Let's begin with a phenylalanine. It sits on a strand of our target, a type II toxin-antitoxin system HicB family antitoxin from Parasutterella, where the framework, CDR2 and CDR3 of our nanobody all meet it.

Here is the target: MRLSYPCEVSRDPESGQVILECKNPSAFAFGDSLEAAEMDMHSLLLDCVADYVDEGKIFPTTVKRPKKNEVSVELTASETVKVLFLNSMIETRTKPIQIARRLGVAKQEVTRILNPRQKTKIDTLERAIEATGKKLIYSVV

And here is the starting nanobody: QLQLVESGGGLVQAGGSMRLSCAASRNIINVGVGWHRQAPGKQRELVAKIEGSSTSYADSVKGRFTISRDNTKNTVYLQMNSLKVEDTAVYYCAAYVQEDRRFYWGQGTQVTVSS

Modelled complex:
């Protein structure tokens, strides 16, 4: 299931700006429309992932149903798996050099895999997760 | 309470560059700050935003405009390169303060791009 983050929706009456507020991670976005604000929040969430990784913190992965005044901002499937990989590195204290060695790739390739904004093939993400000692499990319901 | 003062606007030829400044009356490290613009007869639009290390841009300005922040001066900048006549507008600095659930706006600075 894709990671999704419930965000409270409000509107600034003076400017008409749409405001989205996420509690966990703590973030807020705004834009000229709901769609623009959702795109802004999606981008902000990816930067929050990077910030959490830099601080050695586990990024939230709990899926919650949105309330009536909320919308869910969703990560893509590949972004979801990358968050799971990054959290796995933190939980297992796996260093980037260990990922490079276990995958047989250059350090520069590991840097790309670690970047939440870089697209990474699913086969690569699976191998990266396995390199931390965890296993990616698939199901269709 | 937050006060914002824009500066740096003026007249520039198309293809030129200009930097706008937004001075805040207090620390803005944890405040989302955006540059908005309003051309005559058009609605105000968000063109760039910075919050923490996160930046975002309207499609119309991507690759030409850069938002940045100097926390030691409580100032946000908008570097505008490769300016076009359609960039002509009043540019407003705005900050959303989460604790207040409110935007604070500057008075605006005029940017005029001549051909």
């Amino acid at each position: 299931m894709r990671l999704s983050y419930p965000c409270e929706v409000s509107r600034d009456p003076e400017s008409g700006q749409v405001i989205l507020e996420c509690k966990n991670p703590s973030a807020f976005a705004f834009g000229d429309s709901l769609e623009a604000a959702e795109m802004d929040m999606h981008s902000l969430l990816l930067d929050c992932v990077a910030d959490y990784v830099d601080e050695g913190k586990i990024f939230p992965t709990t899926v919650k149903r949105p309330k009536k005044n909320e919308v869910s901002v969703e990560l893509t499937a590949s972004e979801t798996v990358k968050v799971l990989f990054l959290n796995s590195m933190i939980e297992t204290r796996t260093k980037p050099i260990q990922i490079a060695r276990r995958l047989g790739v250059a350090k520069q390739e590991v840097t790309r895999i670690l970047n939440p904004r870089q697209k990474t093939k699913i086969d690569t993400l699976e191998r990266a997760i396995e390199a931390t000692g965890k296993k990616l499990i698939y199901s269709v319901v | 309470q937050l006060q914002l003062v824009e500066s740096g606007g003026g007249l520039v030829q198309a293809g030129g560059s200009m930097r706008l400044s937004c001075a805040a009356s207090r620390n803005i490290i944890n405040v989302g700050v955006g540059w908005h613009r309003q051309a005559p007869g058009k609605q105000r639009e968000l063109v760039a935003k910075i919050e923490g290390s996160s930046t975002s841009y309207a499609d119309s300005v991507k690759g030409r405009f850069t938002i940045s922040r100097d926390n030691t001066k409580n100032t946000v900048y908008l570097q505008m390169n490769s300016l076009k006549v359609e960039d002509t507008a009043v540019y407003y600095c705005a900050a959303y303060v989460q604790e207040d659930r409110r935007f604070y706006w500057g008075q605006g600075t005029q940017v005029t791009v001549s051909s």

That phenylalanine is the target's F30, numbering each chain sequentially and using no antibody scheme. With the target's I19, F28 and L44, it forms a hydrophobic patch bordered by acids: E8 and E21 on strands, and D40, D47 and D51 on the helical side. Every structure you'll hear about, and every gain, loss or tie, is a computed estimate, with nothing measured. Each candidate is made from the best design so far, which I'll call the template.

## Candidate 1: position 51

We start in CDR2, with E to Q at position 51. The glutamate rests against the target's F28 and L44. On this prediction, the substitution would make binding stronger, so it enters the template. Glutamine keeps that packing and adds a hydrogen bond to the F28 backbone. Shedding a negative charge near an acidic surface probably helps too.

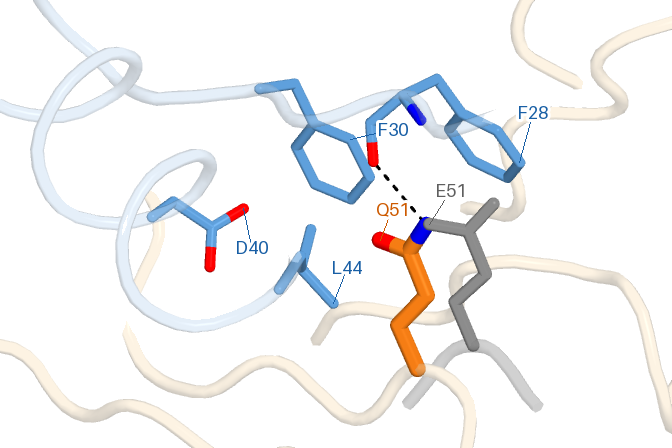
E to Q at position 51, with the old side chain gray, the new one orange, and target F28, F30, D40 and L44 blue. In every panel, a dashed line is a polar contact in that particular model; the description keeps to bonds found in a majority of the models.

## Candidate 2: position 32

Next is G to R at position 32, in CDR1, where glycine only grazes the target's F28 and F30. If you make this substitution, predicted binding goes down sharply, and we keep glycine. No reliable bound arrangement emerges, so I can only infer that arginine is too bulky for the space over those rings.

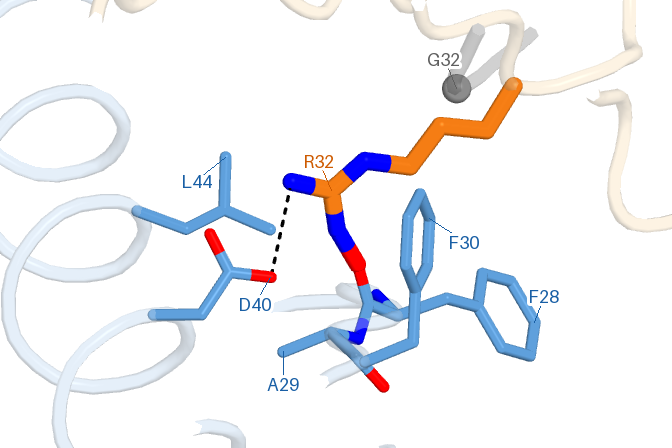
G to R at position 32, beside target F28, F30, D40 and L44.

## Candidate 3: position 54

Now take S to R at position 54. This CDR2 serine lies at the fringe of the target's S43, L44, D47 and R117. Computed binding improves over the template, and we carry arginine forward. It forms salt bridges with target D40 and D47, hydrogen-bonds to S43 and leans on L44. A longer polar side chain seems better able to reach this helix.

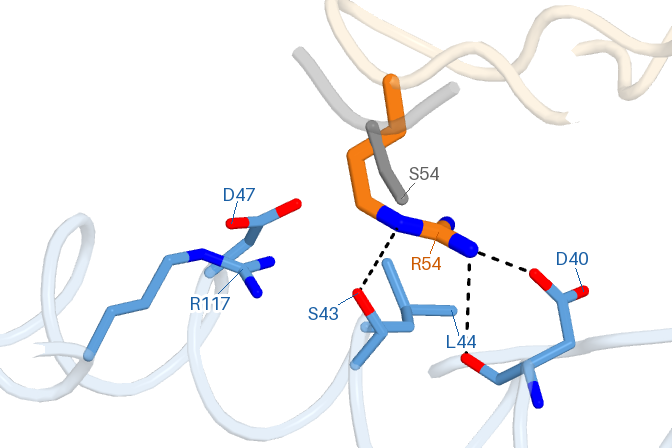
S to R at position 54, with target D40, S43, L44, D47 and R117.

## Candidate 4: position 49

What about K to I at position 49? This CDR2 lysine lies against the target's F30, hydrogen-bonds to its backbone and pairs with D40. Owing to this substitution, the modelled complex weakens greatly, so lysine stays. The binder can't be placed with confidence, plausibly because a short, branched hydrocarbon supplies neither lysine's reach nor its polar interactions.

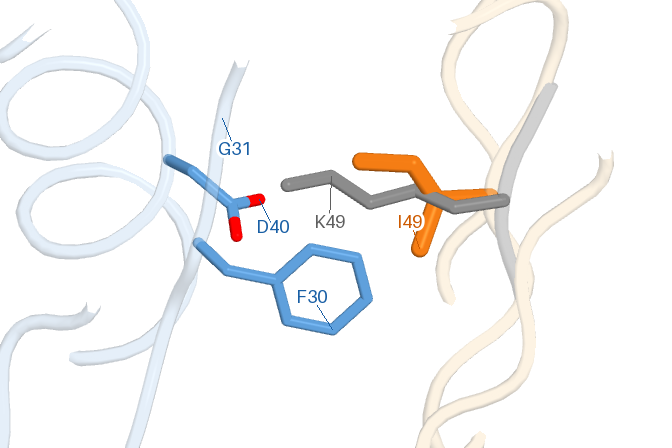
K to I at position 49, laid onto the template's pose beside target F30, G31 and D40.

## Candidate 5: positions 29, 98, 101 and 103

Here I to A at position 29, in CDR1, accompanies three CDR3 substitutions: Q to R at position 98, R to K at position 101 and F to L at position 103. The binder's I29 has no lasting contact, its Q98 touches target F28, its R101 pairs with target E8 and E21, and its F103 covers target D12, Q17, I19 and F30.

If these are engineered in, the target is expected to find the binder a looser partner, and the template stands. The new arginine trades target F28 for E21 and S26, lysine holds only E8, and leucine keeps phenylalanine's neighbors. CDR2 also loses some of its hold on target D40 and F30. We can't assign the loss to any one substitution.

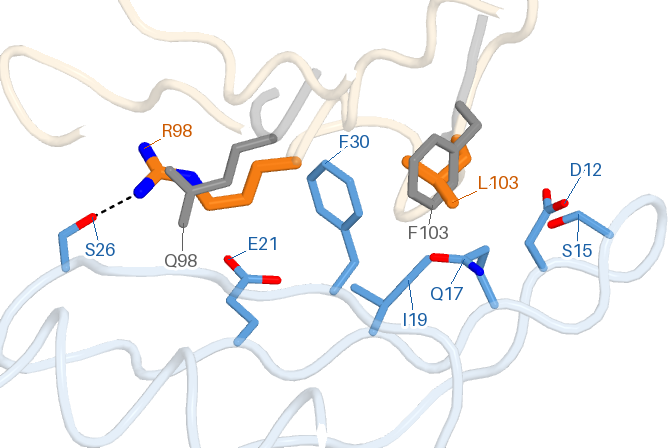
F to L at position 103 and Q to R at position 98, with target Q17, I19, E21, S26 and F30.

## Candidate 6: positions 31 and 32

Back in CDR1, we pair V to D at position 31 with G to A at position 32. Valine skims the target's F28, and glycine skims F28 and F30. The pair renders the binder more potent in predicted binding, and both join the template. Alanine settles against both rings, while aspartate finds no steady partner. The added methyl may fill a small gap, though this candidate doesn't separate the two effects.

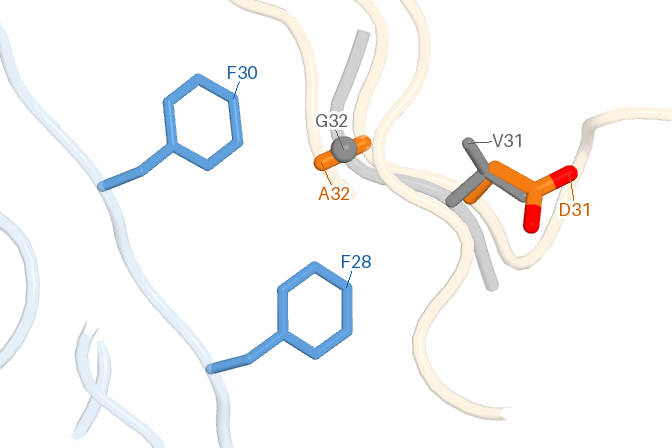
G to A at position 32 and V to D at position 31, with target F28 and F30.

## Candidate 7: positions 96 and 103

Consider two CDR3 aromatics, with Y to F at position 96 and F to M at position 103. Tyrosine contacts the target's I19, F28 and F30 and hydrogen-bonds to E21; phenylalanine covers D12, Q17, I19 and F30. On this prediction, the pair would make binding much weaker, so we keep neither. Position 96 loses target E21 and F30, and position 103 loses Q17. The missing hydroxyl and the missing ring may both matter.

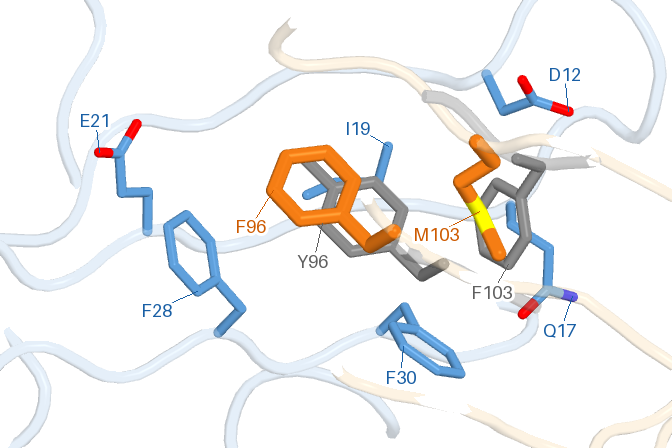
Y to F at position 96 and F to M at position 103, with target Q17, I19, E21, F28 and F30.

## Candidate 8: position 49

Now try K to R at position 49, where lysine engages the target's D40 and F30, backbone included. Make this substitution and computed binding drops steeply, so the template keeps lysine. Arginine retains the salt bridge and packing but loses the backbone hydrogen bond, and framework contacts with target Q17 and D32 disappear. Charge alone is apparently not enough; the broader tip may nudge the binder out of position.

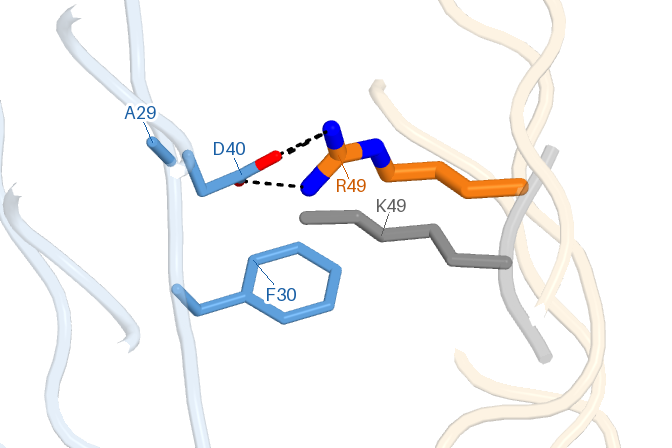
K to R at position 49, beside target A29, F30 and D40.

## Candidate 9: positions 51 and 98

This candidate combines Q to Y at position 51 with Q to A at position 98. Both glutamines touch the target's F28; the first hydrogen-bonds to its backbone, the second to target S26. Predicted binding deteriorates versus the template, and both glutamines stay. The replacements still touch F28, and tyrosine reaches target L44, but those hydrogen bonds are gone. Either loss could be responsible.

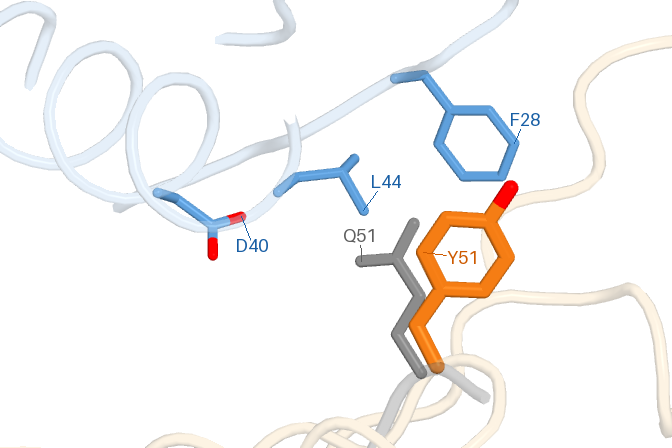
Q to Y at position 51, with target F28, D40 and L44.

## Candidate 10: position 103

Here is F to M at position 103 by itself, replacing the ring over the target's D12, Q17, I19 and F30. With this substitution, the modelled complex weakens, and we retain phenylalanine. Methionine touches the same residues, so its contacts don't explain the result, though a rigid ring may fit more snugly. The loss is milder than in candidate 7, suggesting that removing tyrosine's hydroxyl carries its own cost there.

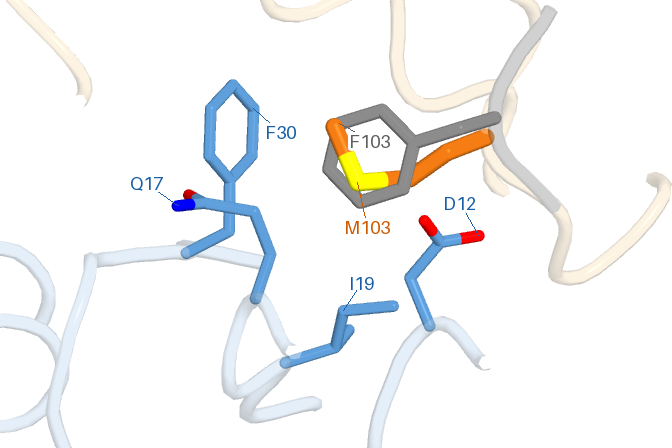
F to M at position 103, among target D12, Q17, I19 and F30.

## Candidate 11: positions 99 and 101

Staying in CDR3, we have E to S at position 99 and R to K at position 101. Glutamate has no regular partner, and arginine at this point pairs with the target's E8. With both engineered in, the target is predicted to find an essentially unchanged partner, so the template stays. Serine remains unengaged, while lysine pairs with target E8 and E21. Either positive side chain seems to serve.

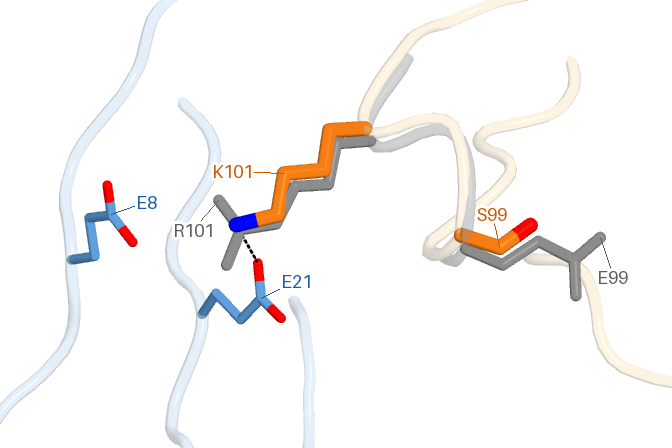
R to K at position 101 and E to S at position 99, with target E8 and E21.

## Candidate 12: position 32

Next comes A to F at position 32, where alanine sits against the target's F28 and F30. This renders the binder far less potent in computed binding, and we leave it behind. Phenylalanine touches both rings, but the binder's Q51 stops packing against target F28, its Y96 loses F30, and its Q98 loses S26. The extra bulk probably pushes these neighbors aside.

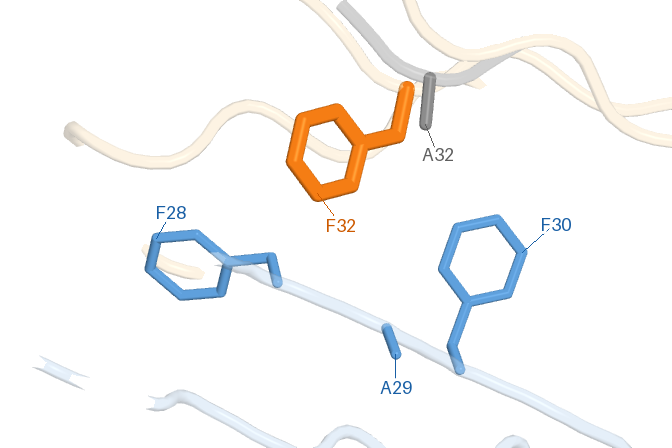
A to F at position 32, beside target F28, A29 and F30.

## Candidate 13: positions 32 and 51

Now take A to V at position 32 with Q to L at position 51. Alanine meets the target's F28 and F30; glutamine lies against F28 and bonds to its backbone. On this prediction, binding would be much weaker, and neither is kept. Valine holds only F30, while leucine loses F28 and merely brushes target L44. Crowding by the branched valine, loss of the amide, or both could be at work.

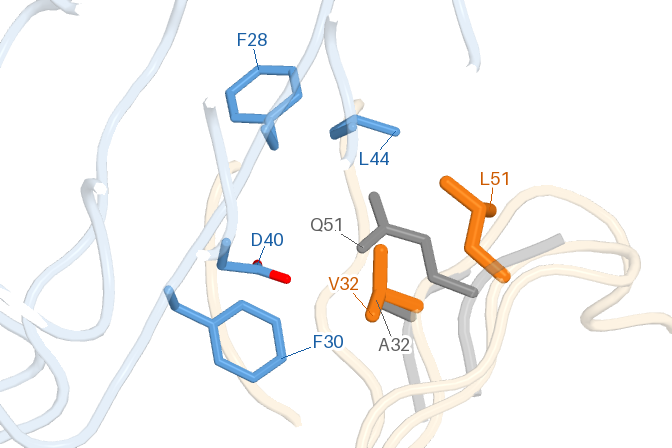
A to V at position 32 and Q to L at position 51, with target F28, F30, D40 and L44.

## Candidate 14: position 54

What happens with R to Q at position 54? Arginine currently bridges the target's D40 and D47 and touches L44. If you make this substitution, predicted binding stays about where it is, and the template keeps arginine. Glutamine hydrogen-bonds to D40 and still meets L44. So arginine's advantage over serine may owe more to length and polarity than to charge.

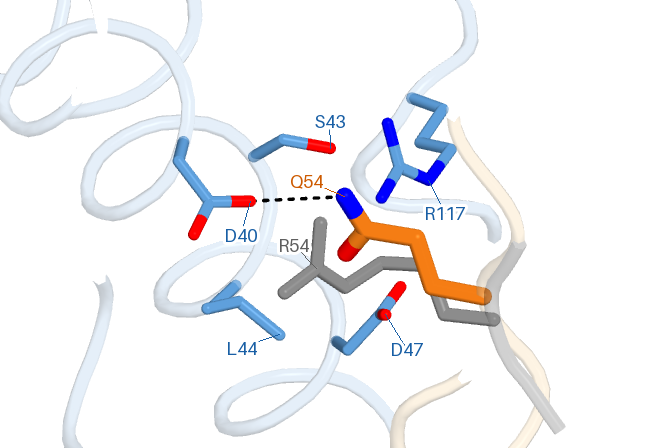
R to Q at position 54, with target D40, S43, L44, D47 and R117.

## Candidate 15: positions 49 and 96

This one joins K to V at position 49 with Y to L at position 96. Lysine engages the target's F30 and D40, and tyrosine spans I19, E21, F28 and F30. Computed binding deteriorates severely versus the template, which stands. There's no dependable structure to inspect, but both replacements are shorter and nonpolar, so they probably give up central polar interactions.

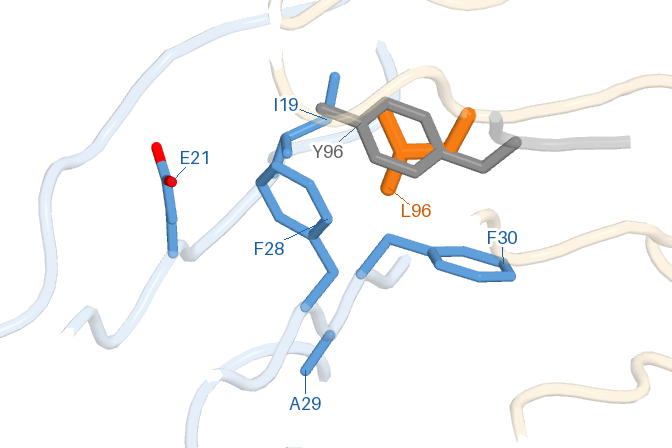
Y to L at position 96, with target I19, E21, F28 and F30.

## Candidate 16: positions 32, 52, 56 and 99

These substitutions span all three loops: A to G at position 32, G to R at position 52, S to T at position 56 and E to S at position 99. Of the old residues, only alanine has steady contacts, with the target's F28 and F30. Owing to this set, the modelled complex strengthens, and all four enter the template.

The new arginine forms a salt bridge with target D51. Threonine just reaches target D40, glycine makes only glancing contact with the rings, and serine stays unengaged. A more positive binder plausibly suits this acidic site, but no single substitution can claim the gain.

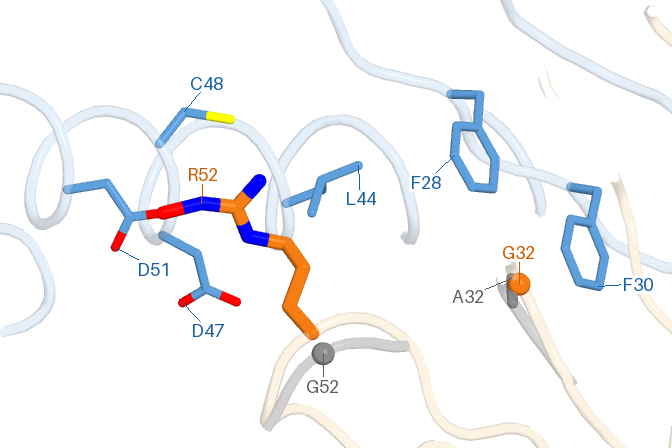
A to G at position 32 and G to R at position 52, with target F28, F30, D47 and D51.

## Candidate 17: position 32

We turn to G to M at position 32, where glycine again hardly meets the target's F28 and F30. Engineer this in, and the target is expected to find a looser partner, so glycine stays. Methionine contacts both rings, but the binder's Q51 no longer packs against target F28, and its Y96 loses the hydrogen bond to E21. Once more, bulk here appears to disturb the neighbors.

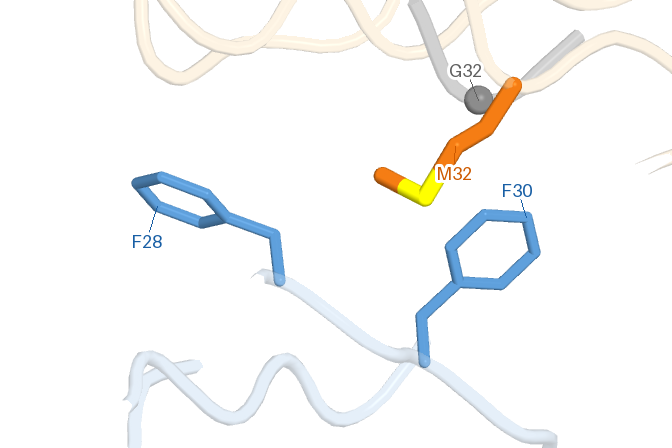
G to M at position 32, beside target F28 and F30.

## Candidate 18: position 49

Take K to V at position 49 alone, replacing the lysine that bonds to the target's F30 backbone and D40. This renders the binder far less potent in predicted binding, and the template is unchanged. Valine still touches F30 but makes neither polar interaction. Together with isoleucine and arginine, it suggests that this spot needs both lysine's charge and its slender shape.

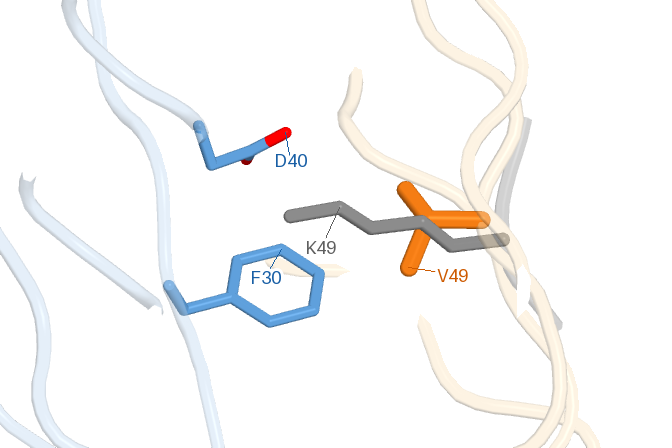
K to V at position 49, beside target F30 and D40.

## What this target wants

The best design overall is candidate 16: QLQLVESGGGLVQAGGSMRLSCAASRNIINDGVGWHRQAPGKQRELVAKIQRSRTTYADSVKGRFTISRDNTKNTVYLQMNSLKVEDTAVYYCAAYVQSDRRFYWGQGTQVTVSS

It carries V to D at position 31, E to Q at position 51, G to R at position 52, S to R at position 54, S to T at position 56 and E to S at position 99. It is predicted to bind far better than the start, with a confidently modelled interface.

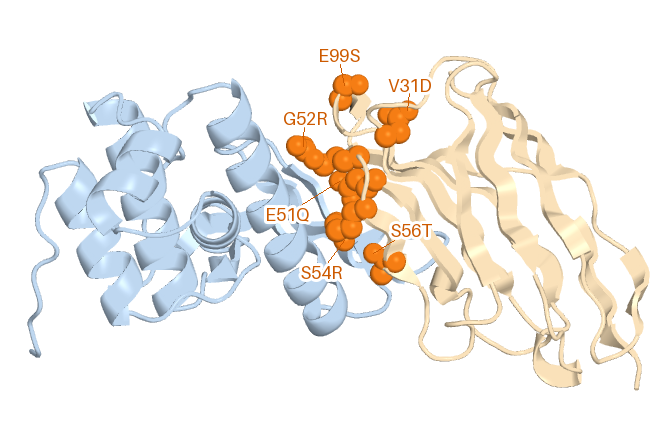
The whole final complex, with the target pale blue, the binder pale orange and side chains that differ from the start as orange spheres.

So what should you take away? The predictions favor a binder that covers the target's F28 and F30 while bonding to the polar groups around them. On the binder, that means lysine at position 49 reaching target D40, glutamine at 51 meeting the F28 backbone, tyrosine at 96 bonding to target E21, and phenylalanine at 103 lying over target I19 and F30. The framework's L46 also rests on F30, though no candidate tests it.

Around the acidic rim, they favor long polar or positive side chains: arginine or glutamine at binder position 54 and, judging from combined substitutions, arginine at 52 and arginine or lysine at 101.

They favor keeping binder position 32 small, as glycine or alanine. And they argue against adding bulk there, replacing the binder's K49 even with arginine, or trading its hydrogen-bonding side chains for purely hydrophobic ones, however oily the center of the site looks.